A tyrosine sat among the loops of the binding site, offering both an aromatic ring to pack against and a hydroxyl for hydrogen bonds. It belonged to the target, a cupin-superfamily mannose-6-phosphate isomerase from Chloroflexota, whose sequence here may cover only one domain.

Target sequence: MSAYEESKIISKPWGQEQILVLGDRYVIKILTIFAGQGTSVQYHAYKDESVSLLSGEGTVLIYEDINVEPERIKLSHNNWVRLVPGRIHRMESNSGCQILEVSTPELDDVIRLVDPYSR

The binder was a helical minibinder of 92 residues.

Starting sequence: QTALELLQDMLRAQNEVQRRIAAELGGPPRAQGYIAEARAILARPATRENLREAINVMIRLSQYLLSKTDRERPRRVLRTQLQVAKAARAAL

In silico complex, binder last:
């Protein structure tokens, strides 16, 4: 099997996901978040992921309690934020960004709590 | 789709995760009864009363499953589900 994998792009209301590697033990994606947009508030039951900034400006919101103001972590190129299973989070950008995501390979493992796009 | 229907969809997704966690734990004796009860209530129309009833069963299920494991991932997910369910109940 070739070592080269052609990437796949999936459009989202807030931007897009580009799957760079889809492996048995890990997945690597680039998330593009358009200016003024963000993902849903969500958690994963099994998927363990980490994210870091590739370009632009982005923030990860971490909710210990969905009724309380989240912790806001500004992403940078050298810092990774781990989103372990059960950790309620959202990612957003004021001016647009690209985020590198590395995760375990659980597909469709998303529980959305607040989805601003009602998908 | 109404706000109550969106909440119902979220609760169905959480109930399926509860089923999967129960299976991971070897099927503790009371889990299947709670899972089936919540699923039946979630098949009804998304009224405040029906959702409150489902949430109450699902809270008892999460508490029960928490009593059956020391494993970190299942416990963290169950605590998140418990917090979310209690917040939803308070909003109803």
């Amino acid at each position: 099997m070739s070592a080269y994998e052609e990437s796949k792009i999936i459009s989202k209301p807030w931007g897009q996901e580009q799957i760079l590697v889809l492996g048995d033990r890990y997945v690597i994606k680039i998330l593009t978040i358009f200016a003024g947009q963000g993902t849903s508030v969500q958690y994963h039951a099994y998927k363990d992921e980490s994210v870091s900034l590739l370009s632009g400006e982005g923030t990860v919101l971490i909710y210990e309690d969905i009724n309380v103001e989240p912790e806001r972590i500004k992403l940078s190129h050298n810092n990774w934020v781990r989103l372990v299973p059960g950790r309620i989070h959202r990612m957003e950008s004021n001016s647009g960004c690209q985020i590198l995501e590395v995760s375990t390979p659980e597909l469709d493992d998303v529980i959305r709590l607040v989805d601003p796009y009602s998908r | 789709q109404t706000a109550l229907e969106l909440l119902q969809d979220m609760l169905r997704a959480q109930n399926e995760v509860q089923r999967r966690i129960a299976a991971e734990l070897g099927g503790p004796p009371r889990a299947q009864g709670y899972i089936a009860e919540a699923r039946a209530i979630l098949a009804r129309p998304a009224t405040r009363e029906n959702l409150r009833e489902a949430i109450n069963v699902m809270i008892r299920l999460s508490q029960y499953l928490l009593s059956k494991t020391d494993r970190e991932r299942p416990r963290r997910v169950l605590r998140t589900q418990l917090q979310v369910a209690k917040a939803a109940r308070a909003a109803l």

All structures were predicted, and each outcome was computed from their interfaces rather than measured.

The binder met the target with helices 1 and 4. The tyrosine, target Y43, formed hydrogen bonds with binder Q14 and Q81 and lay against binder T80. Each design was made from, and compared with, the best one so far, called the template.

## Design 1: position 76

Changing R to K at position 76, in helix 4, was predicted to make binding far worse. Arginine had rested on target V84 and G86 and hydrogen-bonded to the backbone of P85, whereas the lysine variant could not be placed reliably. Both residues are positive, so arginine's broad, flat end probably mattered beyond its charge. The starting design remained the template.

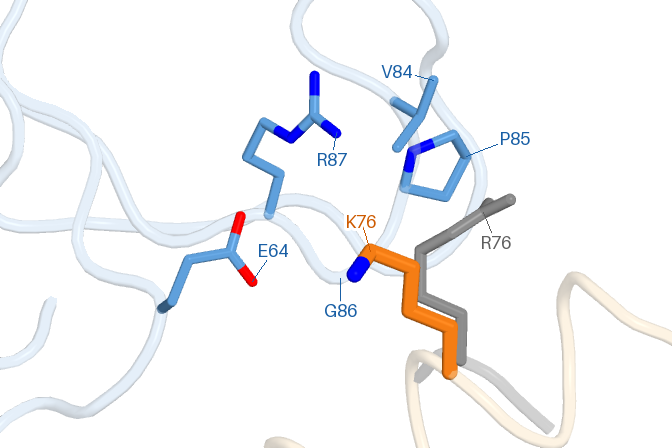
R to K at binder position 76, with the old side chain gray, the new one orange, and target E64, V84, P85, G86 and R87 blue. The close-ups each come from a single predicted structure, whose polar contacts are dashed; some don't hold up in repeat predictions, and the text doesn't count them.

## Design 2: position 77

With V to R at position 77, the design ranked far worse and was dropped. This helix 4 valine had nestled against target A45 and P85. No dependable binding arrangement emerged with arginine, which was plausibly too long and polar for that small nonpolar patch.

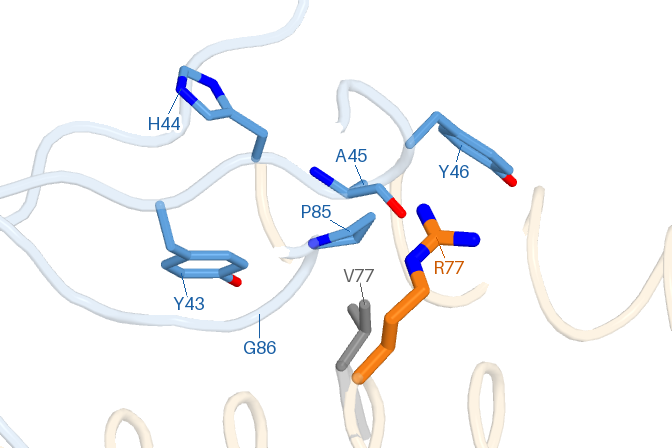
V to R at position 77, overlaid on the template's pose near target Y43, A45, Y46 and P85.

## Design 3: position 24

The mutation E to K at position 24, in helix 1, scored far below the template and was not kept. Glutamate had hydrogen-bonded to target Y46, while lysine found no lasting partner. A carboxylate can accept a hydrogen bond from a tyrosine hydroxyl and a charged amine cannot, which may explain the loss.

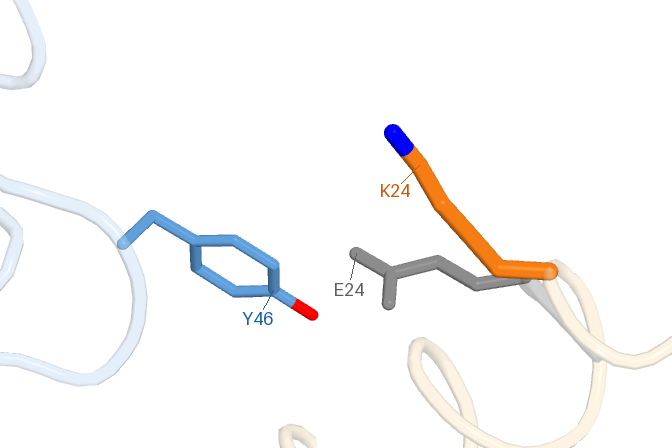
E to K at position 24, beside target Y46.

## Design 4: position 80

T to N at position 80, in helix 4, was expected to reduce affinity sharply. Threonine had fitted against target Y43, G86 and I88 while hydrogen-bonding to the G86 backbone. With asparagine, the binder's placement became uncertain, suggesting that polarity could not substitute for threonine's compact, branched shape. Threonine stayed.

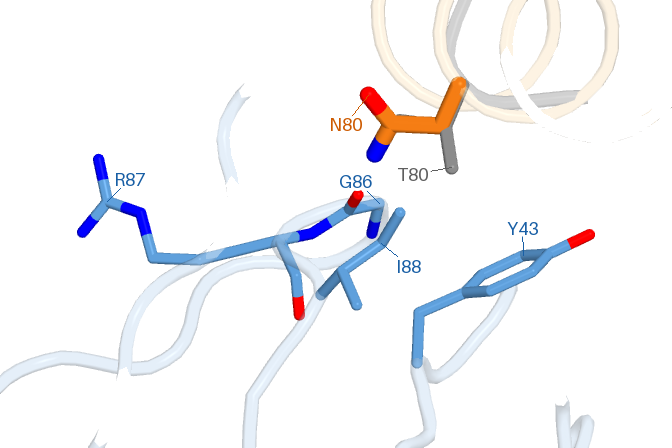
T to N at position 80, overlaid on the template's pose among target Y43, G86, R87 and I88.

## Design 5: position 10

The design carrying M to H at position 10 ranked worse and was set aside. Methionine, in helix 1, had leaned on target L113, but histidine only grazed R112 and L113. A flexible hydrophobic chain probably suited the leucine better than a polar ring. Elsewhere, binder Q14 lost its hydrogen bond to target Y43, and binder Q83 switched its hydrogen bonding from target D65 to the backbone of E64 and I66.

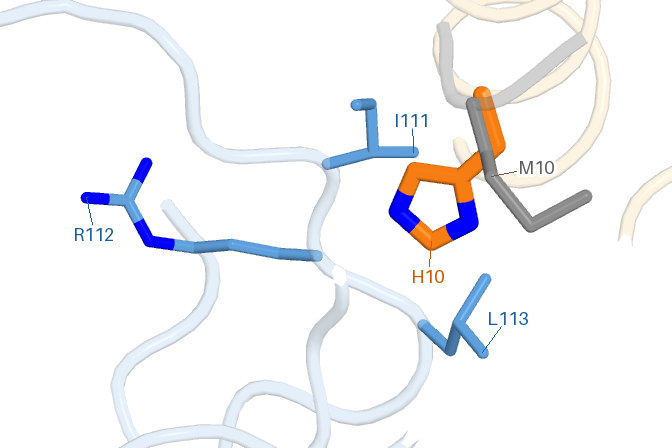
M to H at position 10, with target I111, R112 and L113.

## Design 6: position 76

After R to Y at position 76, the design was predicted to bind worse, so arginine was retained. Tyrosine still lay against target V84 and G86 and also reached R87, but the hydrogen bond to the P85 backbone was gone. Binder Q83 switched partners as in design 5. The penalty was milder than for lysine, perhaps because a flat ring reproduced some of arginine's packing.

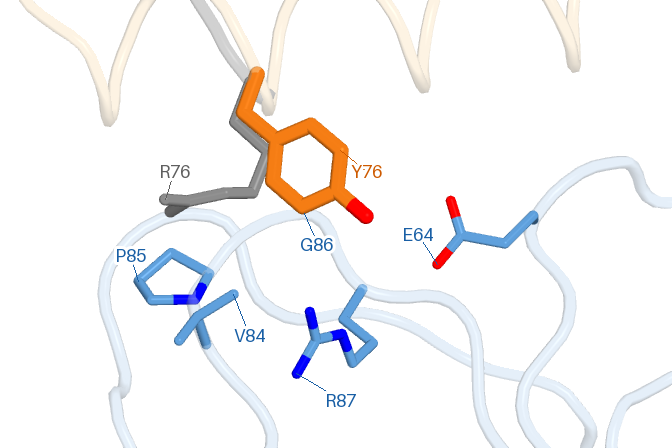
R to Y at position 76, near target V84, P85, G86 and R87.

## Design 7: position 77

V to Y at position 77 was expected to hurt greatly and was discarded. Valine's fit against target A45 and P85 gave way to a complex that could not be modelled with confidence. Since neutral tyrosine fared like charged arginine, bulk was the likely common problem.

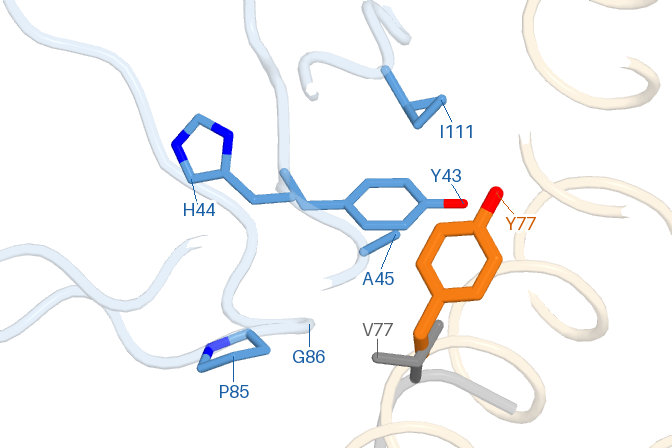
V to Y at position 77, with target Y43, A45, P85 and I111.

## Design 8: position 14

Mutating Q to L at position 14, in helix 1, gave a design that scored below the template. Leucine touched target Y43 but could not replace glutamine's hydrogen bond to it. Binder Q81 also lost its bond to that tyrosine, and binder Q83 again switched partners. The tyrosine hydroxyl seemed to need polar neighbours, and glutamine stayed.

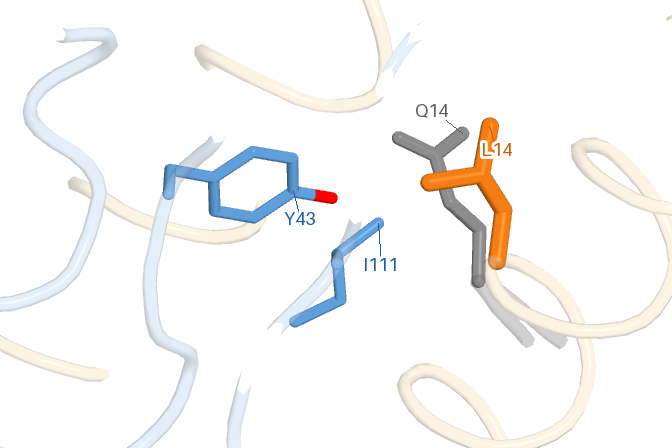
Q to L at position 14, beside target Y43 and I111.

## Design 9: position 80

T to Y at position 80 ranked far worse and was not adopted. No trustworthy pose replaced the one in which threonine met target Y43, G86 and I88. An aromatic ring probably needed more room than this closely packed spot allowed.

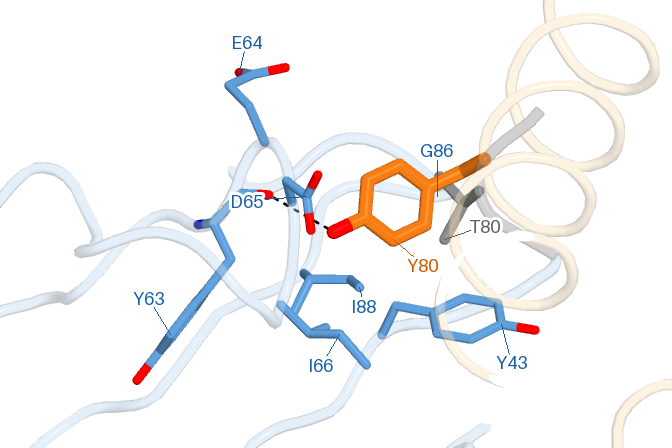
T to Y at position 80, with target Y43, Y63, D65, G86 and I88.

## Design 10: positions 20 and 80

Together, R to Q at position 20 and T to R at position 80 were predicted to make binding much worse. In helix 1, Q20 did not maintain arginine's contact with target Y46. The binder adopted a different pose, with R80 away from threonine's old site, lying against target S7 and L20 and hydrogen-bonding to S7 and the backbone of I19 and L20. Earlier designs made position 80 a plausible cause, but position 20 was never tested alone. Neither mutation was kept.

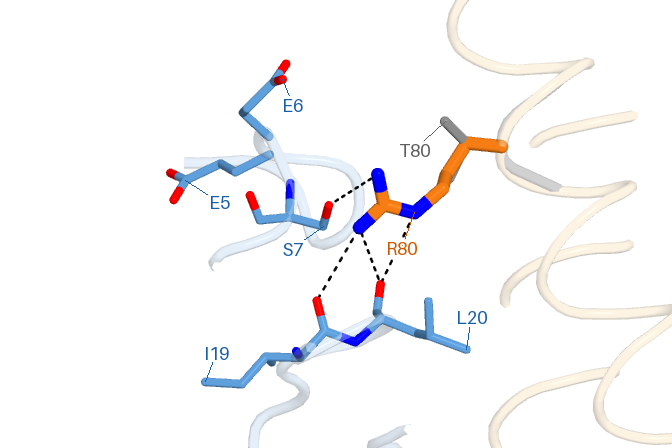
T to R at position 80, with the old binder overlaid on the new pose near target S7, I19 and L20.

## Design 11: position 63

Q to E at position 63, in helix 3, was expected to enhance affinity, and this design became the template. Neither residue made a persistent contact with the target. Binder Q83 moved its hydrogen bonding from target D65 to the backbone of E64 and I66, but that had also happened in poorer designs. The contacts therefore did not explain the gain.

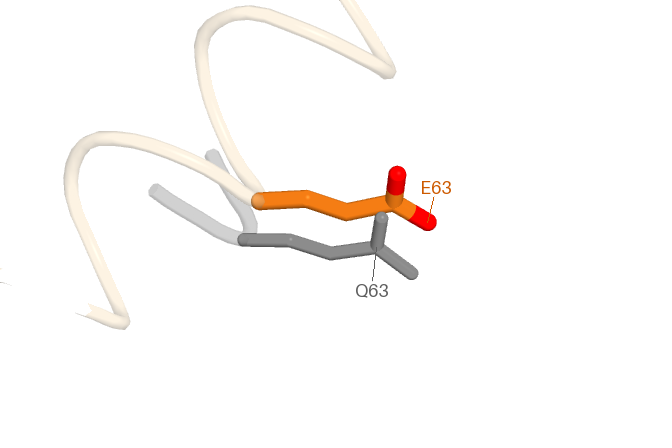
Q to E at position 63, with no target residue near enough to draw.

## Design 12: position 76

On the template containing E63, R to K at position 76 ranked far worse. Arginine had lain against target V84 and G86, and lysine once more left the binding arrangement unresolved. The repeat strengthened the inference that positive charge alone was insufficient here, and arginine remained.

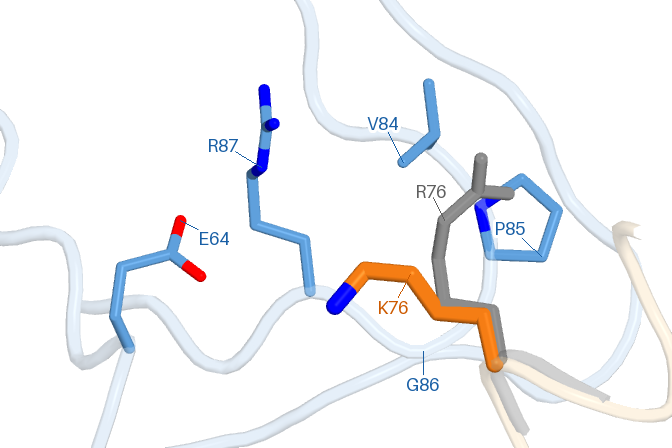
R to K at position 76, near target V84, P85, G86 and R87.

## Design 13: position 81

With Q to E at position 81, in helix 4, the design scored above the template and replaced it. Glutamate preserved the hydrogen bond to target Y43 and now packed against that residue too. A charged acceptor of nearly the same shape may have held the hydroxyl more firmly. The gain came despite lost packing of binder E24 on target Y46 and of binder Q83 on target D65.

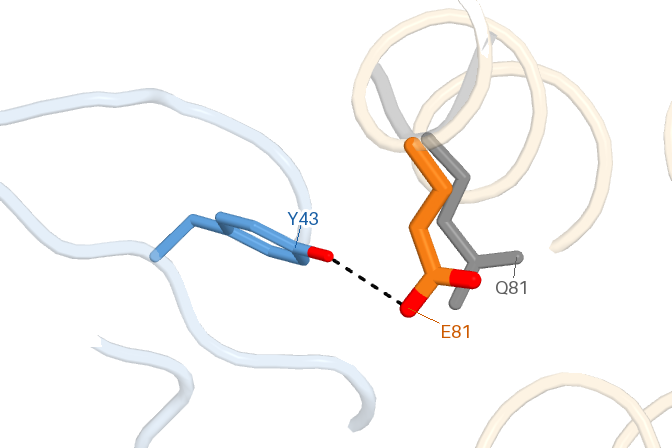
Q to E at position 81, beside target Y43.

## Design 14: position 3

A to S at position 3, early in helix 1, was expected to hurt and was left out. Alanine had touched target P116, whereas serine held no stable contact, and binder M10 lost its packing against target R112. The added hydroxyl may have favored water over the nonpolar proline ring.

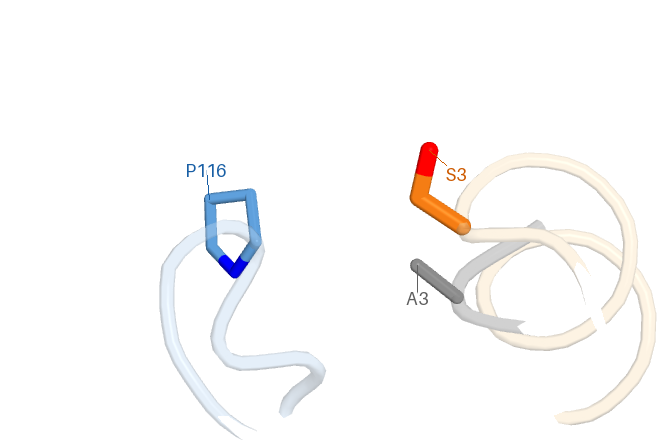
A to S at position 3, near target P116.

## Design 15: position 91

The mutation A to V at position 91, at the end of helix 4, scored far below the template. Alanine had only brushed target D115 and Y117, and valine made no consistent contact. Binder Q83 regained packing on target D65, while binder M10 lost it on target R112. These small shifts did not account for so large a drop. Alanine was retained.

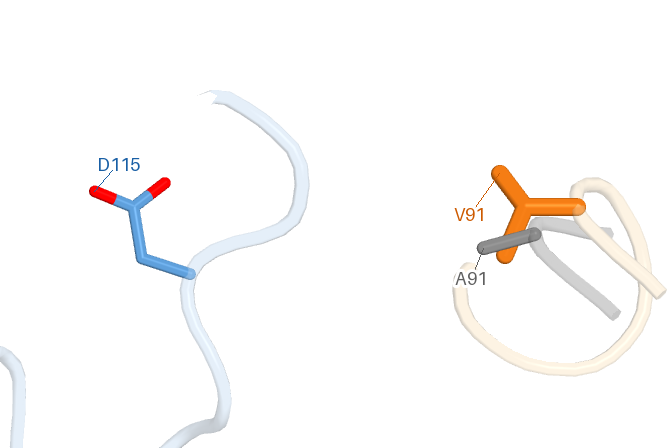
A to V at position 91, near target D115.

## Design 16: position 77

V to I at position 77 was expected to reduce affinity and was not carried forward. Isoleucine still met target A45 and P85, but binder M10, V17 and R76 lost their packing on target R112, I111 and G86, respectively. Even one extra carbon may have nudged the helices outward, consistent with the heavier penalties for arginine and tyrosine.

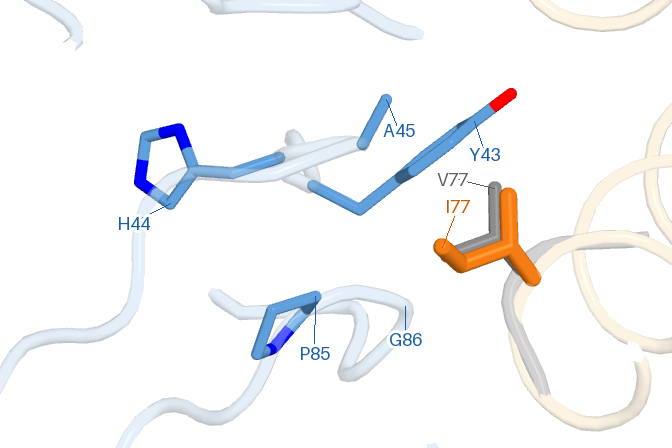
V to I at position 77, among target Y43, H44, A45, P85 and G86.

## Design 17: positions 6 and 15

The design combining L to N at position 6 with N to H at position 15, both in helix 1, was predicted to bind better and became the template. Leucine had rested on target V114, which asparagine only skimmed, and position 15 had no regular target contact before or after. Binder A3 left target P116 and lay against target R119, while binder M10 lost its packing on target R112. The contacts offered no clear reason for the gain, and neither mutation could be credited alone.

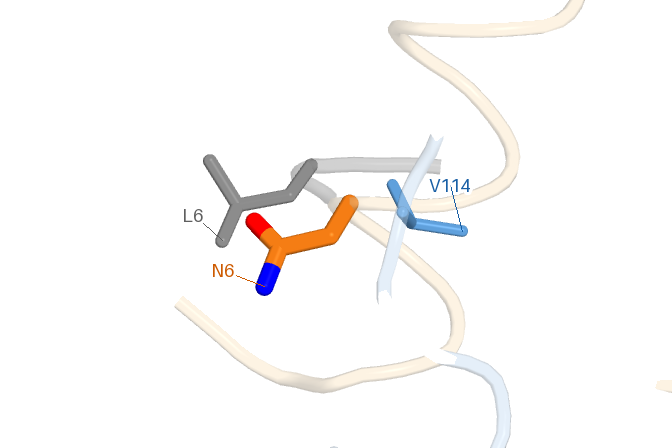
L to N at position 6, beside target V114.

## Design 18: position 3

A to L at position 3 ranked about level with the template, which stayed unchanged. Alanine's contact with target R119 was exchanged for a glancing one between leucine and target V114. This edge position apparently tolerated a larger nonpolar side chain without benefiting from it.

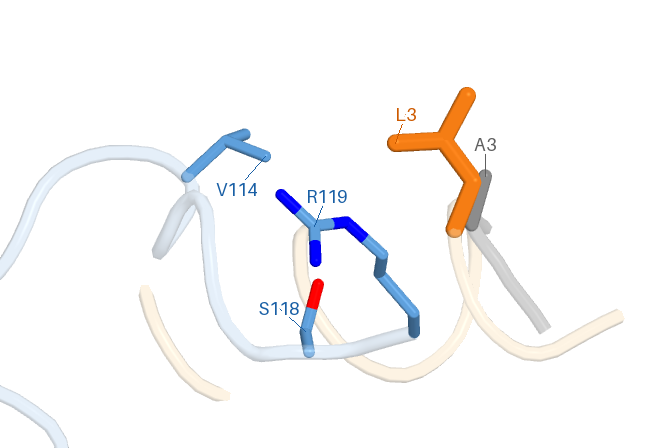
A to L at position 3, with target V114, S118 and R119.

## What the predictions favored

Design 17 was the best overall and ranked far better than the start. It carried L to N at position 6, N to H at position 15, and Q to E at positions 63 and 81.

Final sequence: QTALENLQDMLRAQHEVQRRIAAELGGPPRAQGYIAEARAILARPATRENLREAINVMIRLSEYLLSKTDRERPRRVLRTELQVAKAARAAL

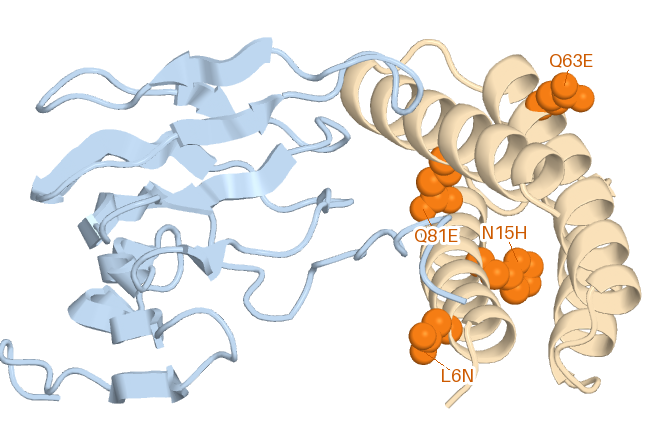
The whole final complex, with the target pale blue, the binder pale orange, and side chains that differ from the start as orange spheres.

In this confidently modelled interface, the predictions favored hydrogen-bonding partners around target Y43: glutamine over leucine at binder position 14, and glutamate over glutamine at 81. They favored compact residues where helix 4 met the loops, with binder V77 against target A45 and P85 and binder T80 against target Y43, G86 and I88. Arginine was preferred at binder position 76, along target V84 to G86, and glutamate at 24, facing target Y46.

Binder R73, bonded to the backbone of target A45, and binder Q83, bonded to the backbone of target E64 and I66, also belonged to the interface, although neither was varied. Nonpolar binder residues L7, M10, V17 and V84 covered target I111, L113 and V114, with methionine preferred to histidine at position 10.

The changes to avoid in a binder, by these predictions, were extra bulk at 77 or 80, lysine at 24 or 76, tyrosine at 76, serine at 3, valine at 91, and the loss of polar partners for target Y43.